Designing a nanobody against Gp368

The site on Gp368, a protein from Donellivirus gee, poses a mixed chemical problem. Its strands carry oily aromatic and branched side chains among small polar ones, while the neighboring loops offer hydroxyls, a carboxylate and exposed backbone. A binder has to cover the oily parts while replacing the hydrogen bonds to water that the polar parts give up. Every structure and every effect on binding described here is a computational prediction, not a measurement.

Target sequence, possibly one domain of the protein: MTIDKFKSGFLGSPSILVSTANVELVEDGVNFKEFSFFNYQSCTIQINDSSPIYLAAEQGFSYASLHNGKLLYSFIINNADVSYNWIGAIKYVTIRR

Starting nanobody (VHH, 121 residues): QVQLVETGGGSVQAGDSLTLSCAASERLSNTYMIGWYRQVPGKEREPVAALNVDFGFTNYADSVEGRFTISRDNAKNTMYLRMSSLKPEDTAVYYCAAHVYSGSGVNESYWGQGTQVTVSS

The predicted pose of the binder on its target:
């Protein structure tokens, strides 16, 4: 068995955090149906192995999956020294057993 | 022409509590995050507390975690910062801000004029 479903829940930053270069915010196996991110300085981000996406200071990023569309499973902040916070609503977590 | 106005600042002793208020002159549609920042003269303004409007989720700077609480009264267009167990290092000018998402990826931020908080040892 390679999949466990988690009915609902949230994960997010425990405080206002400061990035390291190319920090990955999403733990392996976690899939979000909704995601909200706020950057205090400008940065680039990558979502689900995307090309870098520029965010101006205080621009933020929000995502909500329509129906059972594509889920967010990776969120990278490319720049170090960016202050940020985030929260996401879990769709499910895949745990390998 | 939205204006944010902070009130409630003042001088207190270490260990005291203080509540700051930030009133908006009108409702800001599409606000996705509200926050409190502080600035000590000669230093950059730093974030203190944030409330994600969509999720109702709060985050704090490590230096104030467990002591400060951000909240919002939607009916009054007012947000609050409840500060307890104040320390001399909390002395600063405190600013409230509303961060508005335009839907086009261009965000706007509205700032108050600031209120002084002074904590004596």
């Amino acid at each position: 068995m390679t999949i466990d479903k988690f009915k609902s829940g949230f994960l997010g930053s425990p405080s206002i955090l400061v990035s390291t270069a190319n920090v990955e915010l999403v733990e392996d196996g976690v899939n979000f149906k909704e995601f909200s991110f706020f950057n205090y300085q400008s940065c680039t981000i990558q979502i689900n192995d995307s090309s870098p996406i520029y965010l101006a200071a205080e621009q933020g990023f929000s995502y909500a999956s329509l129906h059972n569309g594509k889920l967010l499973y990776s969120f990278i902040i490319n720049n170090a020294d960016v202050s940020y916070n985030w929260i996401g609503a879990i769709k499910y977590v895949t745990i390998r057993r | 022409q939205v204006q944010l106005v902070e009130t409630g600042g003042g001088s207190v002793q270490a260990g005291d509590s203080l509540t700051l208020s930030c009133a908006a002159s009108e409702r800001l549609s599409n606000t996705y995050m509200i926050g409190w920042y502080r600035q000590v003269p000669g230093k950059e303004r730093e974030p203190v507390a944030a409330l994600n409007v969509d999720f109702g989720f709060t985050n704090y700077a490590d230096s104030v975690e467990g002591r400060f609480t951000i909240s919002r009264d939607n009916a009054k267009n007012t947000m609050y910062l409840r500060m307890s167990s104040l320390k001399p290092e909390d002395t600063a000018v405190y600013y409230c801000a509303a961060h508005v998402y335009s839907g086009s990826g261009v965000n706007e931020s509205y700032w108050g004029q600031g209120t002084q908080v002074t904590v004596s040892s």

Residues are numbered sequentially along each chain, not by an antibody scheme.

In the starting model, the binder's CDR1 lies against target Phe38. CDR2 covers the strand surface around target Phe10 and Ile87 and reaches the loop at Ser13, while CDR3 meets target Glu58 and Gln59. Framework residues add contacts with target Ser15, Ile16 and Tyr40. Each round makes its substitutions in the best design so far and is compared with that design.

Round 1 changes valine 100 to methionine and serine 109 to asparagine, both in CDR3. The predicted interaction with the target suffers. Binder Val100 has no steady contact, whereas Ser109 hydrogen-bonds to target Glu58. A longer amide may fit that spot less well than a hydroxyl, but the variant cannot be placed reliably, and either substitution could be responsible.

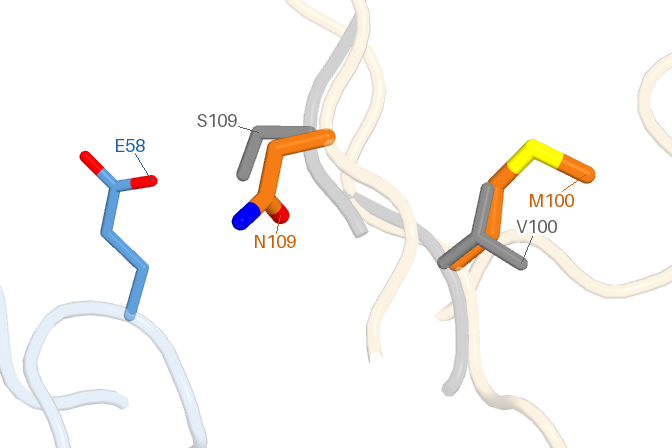
Serine 109 to asparagine and valine 100 to methionine, overlaid on the earlier pose near Glu58, with old side chains in gray, new ones in orange and target residues in blue. These views use one predicted model apiece and draw its polar contacts as dashes; only those that persist from model to model count as bonds in the text.

Round 2 introduces phenylalanine 57 to arginine in CDR2 and histidine 99 to phenylalanine in CDR3, and binding is predicted to weaken greatly. Binder Phe57 rests on target Gly12 and Ile87, and His99 lies against target Phe38 and Glu58. The pair would put a charge on a nonpolar patch and remove a polar ring from beside a carboxylate. Either could hurt, and the new position of the binder is uncertain.

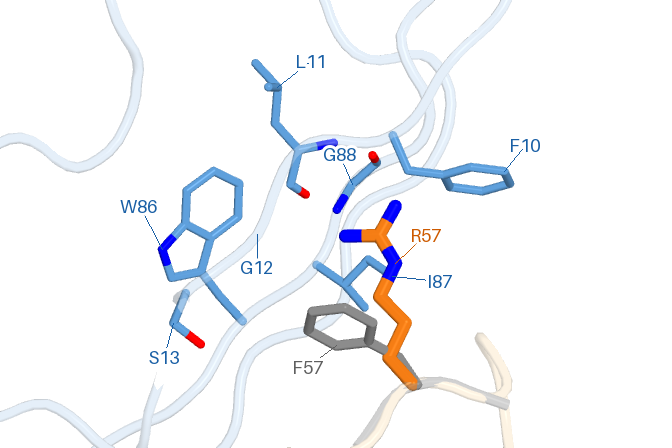
Phenylalanine 57 to arginine, overlaid on the earlier pose near target Phe10, Gly12 and Ile87.

With asparagine 107 to glutamine in place in round 3, the binder appears in the prediction to fall far short of the best design so far. Binder Asn107, in CDR3, hydrogen-bonds to the backbone of target Glu58 and Gln59. Glutamine carries the same amide one carbon farther out, which may spoil that geometry, although no trustworthy model of the complex is available to show it.

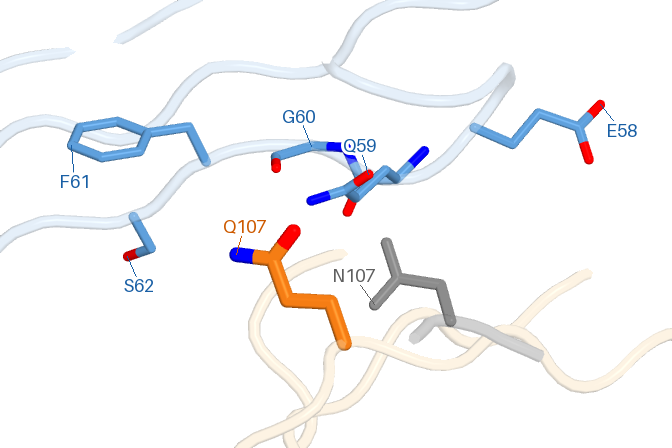
Asparagine 107 to glutamine, beside target Glu58, Gln59 and Gly60.

The round 4 variant, phenylalanine 57 to glycine, is predicted to bind far worse. It has no dependable placement, but glycine necessarily removes the ring that covers target Gly12 and Ile87. A glycine in a target strand leaves a flat opening well suited to an aromatic ring, so the likely cost is lost cover, perhaps along with a floppier CDR2.

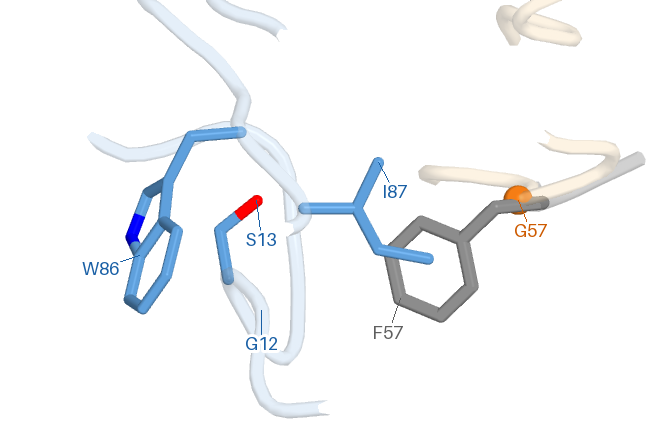
Phenylalanine 57 to glycine, overlaid on the earlier pose near target Gly12, Ser13, Trp86 and Ile87.

Swap asparagine 59 to aspartate, as round 5 does, and the result is a much weaker predicted binder. Binder Asn59, in CDR2, hydrogen-bonds to both the backbone and side chain of target Ser13 and touches Ser15 and Asn85. Aspartate has nearly the same shape, but its side chain is charged and cannot donate a hydrogen bond. That plausibly explains the loss, though the variant's own contacts are unresolved.

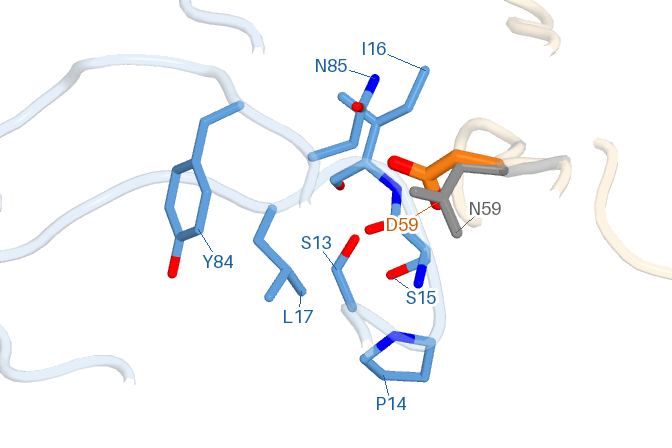
Asparagine 59 to aspartate, overlaid on the earlier pose near target Ser13, Ser15 and Asn85.

Round 6 pairs phenylalanine 55 to leucine in CDR2 with tyrosine 101 to arginine in CDR3. The computed interaction suffers. Binder Phe55 spreads across target Phe10, Glu34, Ser36 and Ile87, whereas Tyr101 only grazes target Gln59. Losing the broad ring at 55 is a reasonable suspect, but the modelled placement is unreliable and the two effects cannot be separated.

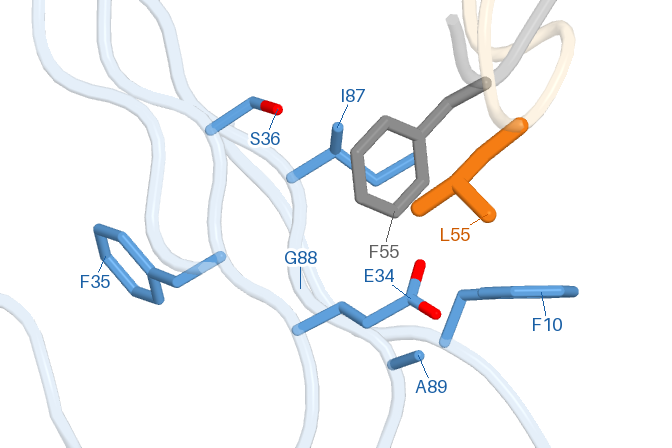
Phenylalanine 55 to leucine, among target Phe10, Glu34, Ser36 and Ile87.

If histidine 99 to phenylalanine and asparagine 107 to alanine are introduced together, as in round 7, binding is expected to weaken sharply. Both original side chains meet the target loop at Glu58, and neither replacement can form hydrogen bonds. The loop may be left without suitable partners, but no clear binding arrangement emerges to test the idea.

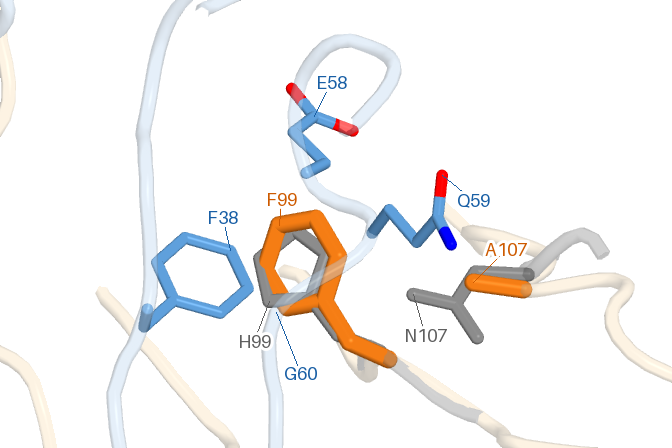
Asparagine 107 to alanine and histidine 99 to phenylalanine, overlaid on the earlier pose near target Phe38, Glu58 and Gln59.

With alanine 50 to proline and asparagine 107 to leucine in round 8, the modelled binder appears to trail the best design so far by a wide margin. Binder Ala50, at the start of CDR2, only brushes target Tyr40 and Asn85, but proline could distort the strand it sits in. Leucine also gives up the amide at 107. The complex is too uncertain to tell which matters more.

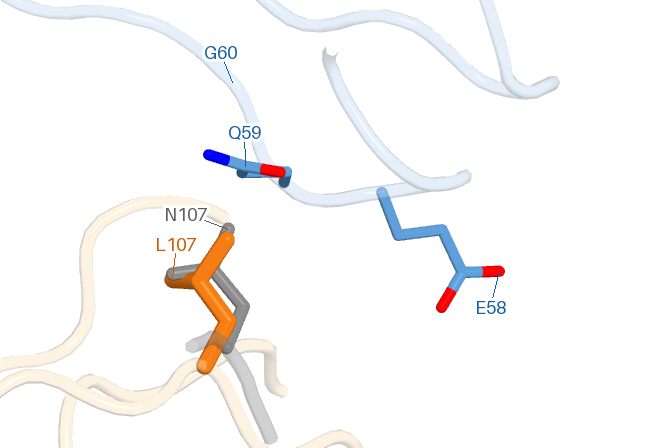
Asparagine 107 to leucine, overlaid on the earlier pose near target Glu58, Gln59 and Gly60.

The round 9 variant carries tyrosine 32 to leucine in CDR1 and asparagine 52 to tyrosine in CDR2. Its predicted binding is far better. Binder Tyr32 leans on target Phe38 and hydrogen-bonds to the backbone of Glu58 and Gln59, whereas Leu32 only skims Ser36, Phe38 and Ser62. At 52, a hydrogen bond to target Ser36 gives way to a ring lying across Ser36, Asn85, Trp86 and Ile87. The new tyrosine also hydrogen-bonds to the Phe38 backbone and to both the backbone and side chain of Asn85. Binder Tyr101 now rests against target Ser62. Position 52 shows the richer contacts, but that does not establish it as the cause. Both substitutions are carried forward.

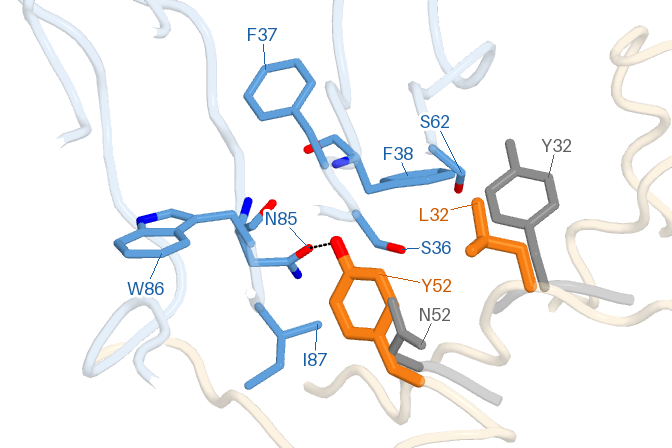
Asparagine 52 to tyrosine and tyrosine 32 to leucine, with target Ser36, Phe38, Ser62, Asn85 and Ile87.

Round 10 swaps phenylalanine 57 to methionine and tyrosine 101 to phenylalanine, and the binder ends up much weaker in the prediction. Binder Met57 still reaches target Ile87 but no longer covers Gly12. Phe101 leaves target Ser62 and makes only glancing contact with Gln59 and Gly60. Both substitutions look mild, yet each position loses a contact, and either could account for the drop.

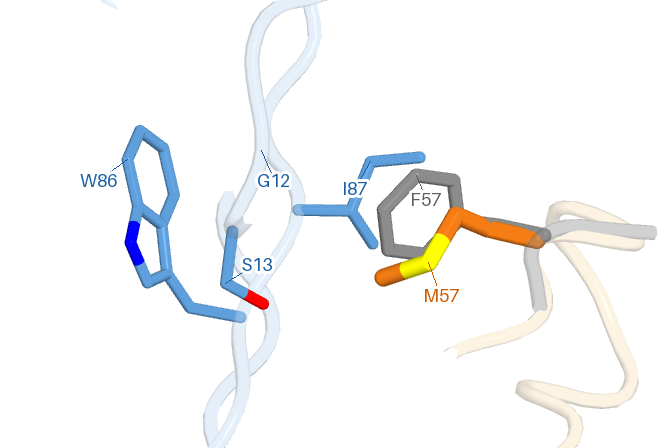
Phenylalanine 57 to methionine, beside target Gly12, Ser13, Trp86 and Ile87.

Round 11 changes leucine 32 to arginine and serine 109 to histidine, and the predicted interaction suffers badly. Arginine would bring a long, charged side chain near target Phe38, and histidine would replace the small hydroxyl that bonds to target Glu58. Crowding at either site is possible, but no credible pose is found.

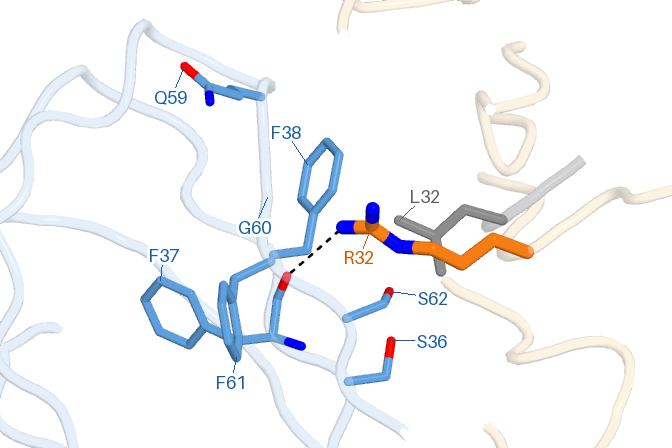
Leucine 32 to arginine, near target Ser36, Phe38, Gln59 and Ser62.

If serine 109 to glutamine is introduced alone, as in round 12, binding is predicted to weaken greatly. The variant's contacts cannot be read with confidence. However, asparagine, histidine and now glutamine have all appeared at 109 in poorer designs, which suggests that the hydrogen bond to target Glu58 calls for a short side chain as well as a polar one.

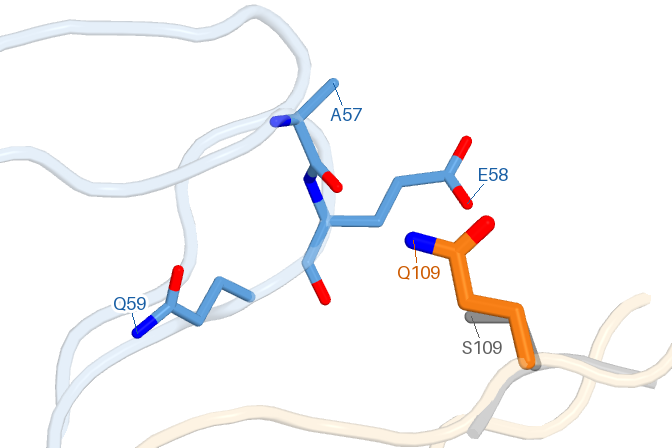
Serine 109 to glutamine, overlaid on the earlier pose near target Ala57, Glu58 and Gln59.

With phenylalanine 55 to leucine on its own in round 13, the binder is predicted to fall well behind the best design so far. Binder Leu55 touches target Phe10 and Ile87 just as Phe55 does, so the contacts do not explain the loss. A flat aromatic ring may simply fit this surface more closely than a smaller, branched side chain.

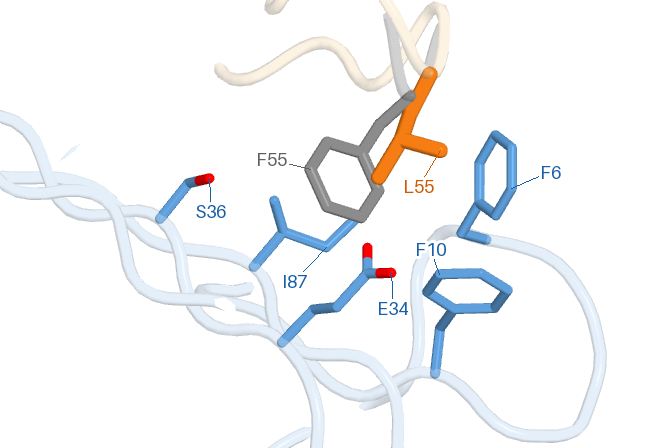
Phenylalanine 55 to leucine, with target Phe6, Phe10, Glu34, Ser36 and Ile87.

The round 14 variant combines methionine 33 to glutamine in CDR1 with phenylalanine 57 to tyrosine. Its computed binding is better. Binder Met33 lies against target Phe38 and Tyr40, while Gln33 keeps the Phe38 contact and hydrogen-bonds to Asn85. Tyr57 still covers target Gly12 and Ile87 and adds hydrogen bonds to the backbone of Gly12 and Ser13. Each substitution keeps nonpolar contact while finding a polar partner, so either or both may help. Both are carried forward.

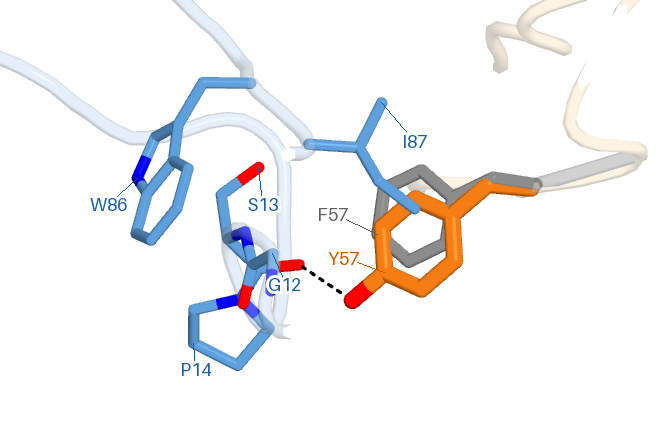
Phenylalanine 57 to tyrosine, beside target Gly12, Ser13, Pro14 and Ile87.

Swap tyrosine 52 to asparagine in round 15, restoring the starting residue, and the result is a stronger predicted binder. Binder Asn52 gives up the tyrosine's contacts with target Phe38, Asn85 and Trp86, regains the hydrogen bond to Ser36 and stays against Ile87. Around it, Leu32 settles onto target Phe38, Gln33 hydrogen-bonds to Tyr40, and Phe55 reaches Ser36. The smaller residue may let its neighbors seat better. This hints that Leu32 contributed to the gain in round 9, although positions 33 and 57 have changed since then. Asn52 is carried forward.

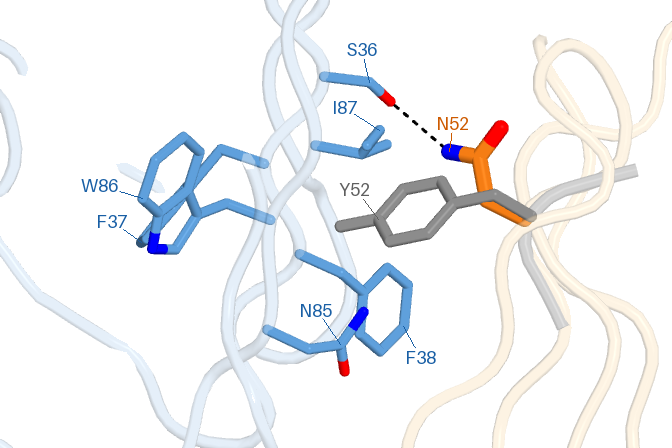
Tyrosine 52 to asparagine, among target Ser36, Phe38, Asn85, Trp86 and Ile87.

Round 16 changes asparagine 107 to phenylalanine, and the predicted interaction is essentially unaffected. The hydrogen bonds from binder Asn107 to target Gln59 disappear, and the ring instead lies along Ala56, Glu58 and Gln59. Binder Leu32 gains contact with target Gly60, while Tyr101 loses a hydrogen bond to Ser62. Broader packing appears to offset the lost polar contacts, so the amide is not indispensable in this design. With no gain, Asn107 stays.

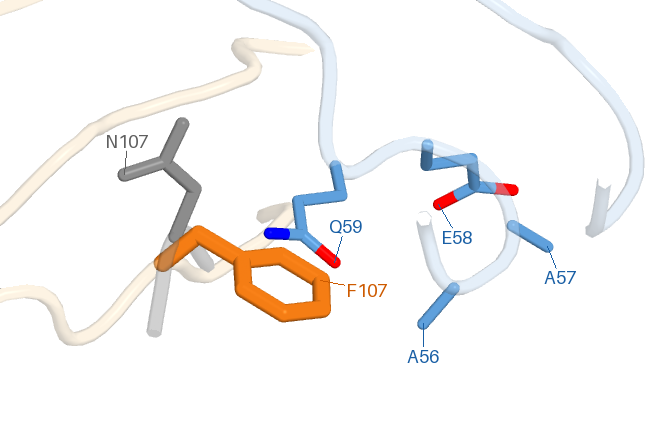
Asparagine 107 to phenylalanine, along target Ala56, Ala57, Glu58 and Gln59.

If glutamine 33 to methionine and phenylalanine 55 to tryptophan are introduced, as in round 17, binding is expected to weaken. Binder Met33 touches target Phe38 and Tyr40 but forfeits the hydrogen bonds to Tyr40 and Asn85. Trp55 keeps the contacts with target Phe10, Ser36, Ile87 and Gly88 and extends to Glu34 and Ala89. Binder Tyr57 gains a hydrogen bond to the target's Gly12 backbone, while Asn52 loses touch with Ile87. The loss may come from the missing amide at 33, the bulkier ring at 55, or both.

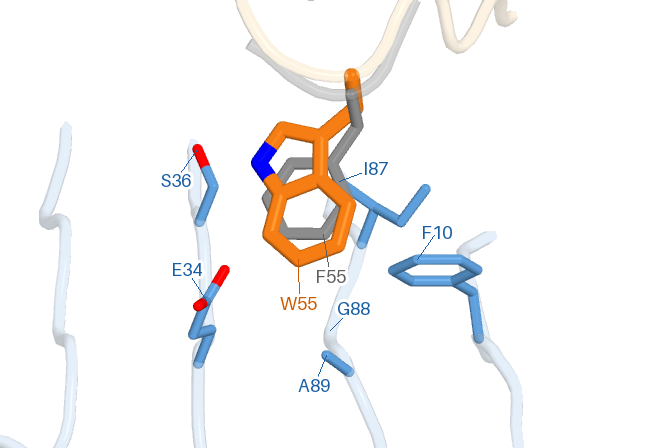
Phenylalanine 55 to tryptophan, with target Phe10, Glu34, Ser36, Ile87, Gly88 and Ala89.

The best design overall is the one from round 15. It differs from the start by tyrosine 32 to leucine, methionine 33 to glutamine and phenylalanine 57 to tyrosine. It is predicted to bind far better than the starting nanobody, and its interface is modelled with confidence.

Final sequence: QVQLVETGGGSVQAGDSLTLSCAASERLSNTLQIGWYRQVPGKEREPVAALNVDFGYTNYADSVEGRFTISRDNAKNTMYLRMSSLKPEDTAVYYCAAHVYSGSGVNESYWGQGTQVTVSS

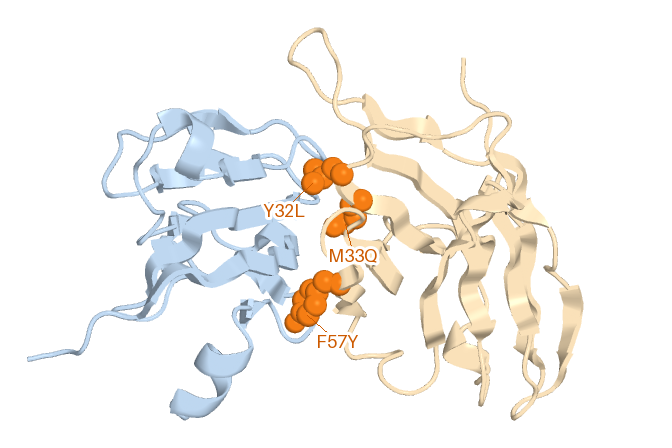
The whole final complex, with the target in pale blue, the binder in pale orange and the side chains that differ from the start as orange spheres.

Against this target, the predictions favor aromatic cover on the strands with well-placed hydrogen bonds around it. In the binder's CDR2, that means phenylalanine at 55 over target Phe10 and Ile87, and an aromatic ring at 57 over Gly12, where tyrosine can also bond to the loop backbone. Asparagine is favored at 52 for target Ser36 and at 59 for Ser13. In CDR1, Leu32 and Gln33 meet target Phe38, with the glutamine also bonding to Tyr40 and Asn85, though neither substitution was tested alone.

In CDR3, the predictions favor a small hydroxyl at 109 for target Glu58, and either asparagine or phenylalanine at 107 along Gln59. His99 against target Phe38 and Glu58, and Tyr101 against Ser62, are worth keeping, although they were only varied alongside other positions. Framework residues Tyr37, Pro47, Tyr60 and Asp62 hold the edge at target Ser15, Ile16 and Tyr40 and remain untested. The models argue against losing the ring at 55 or 57, placing a negative charge at 59, enlarging 109 or lengthening the amide at 107. They also caution against adding bulk for its own sake, since a side chain that touches more of the target does not always give a better predicted binder.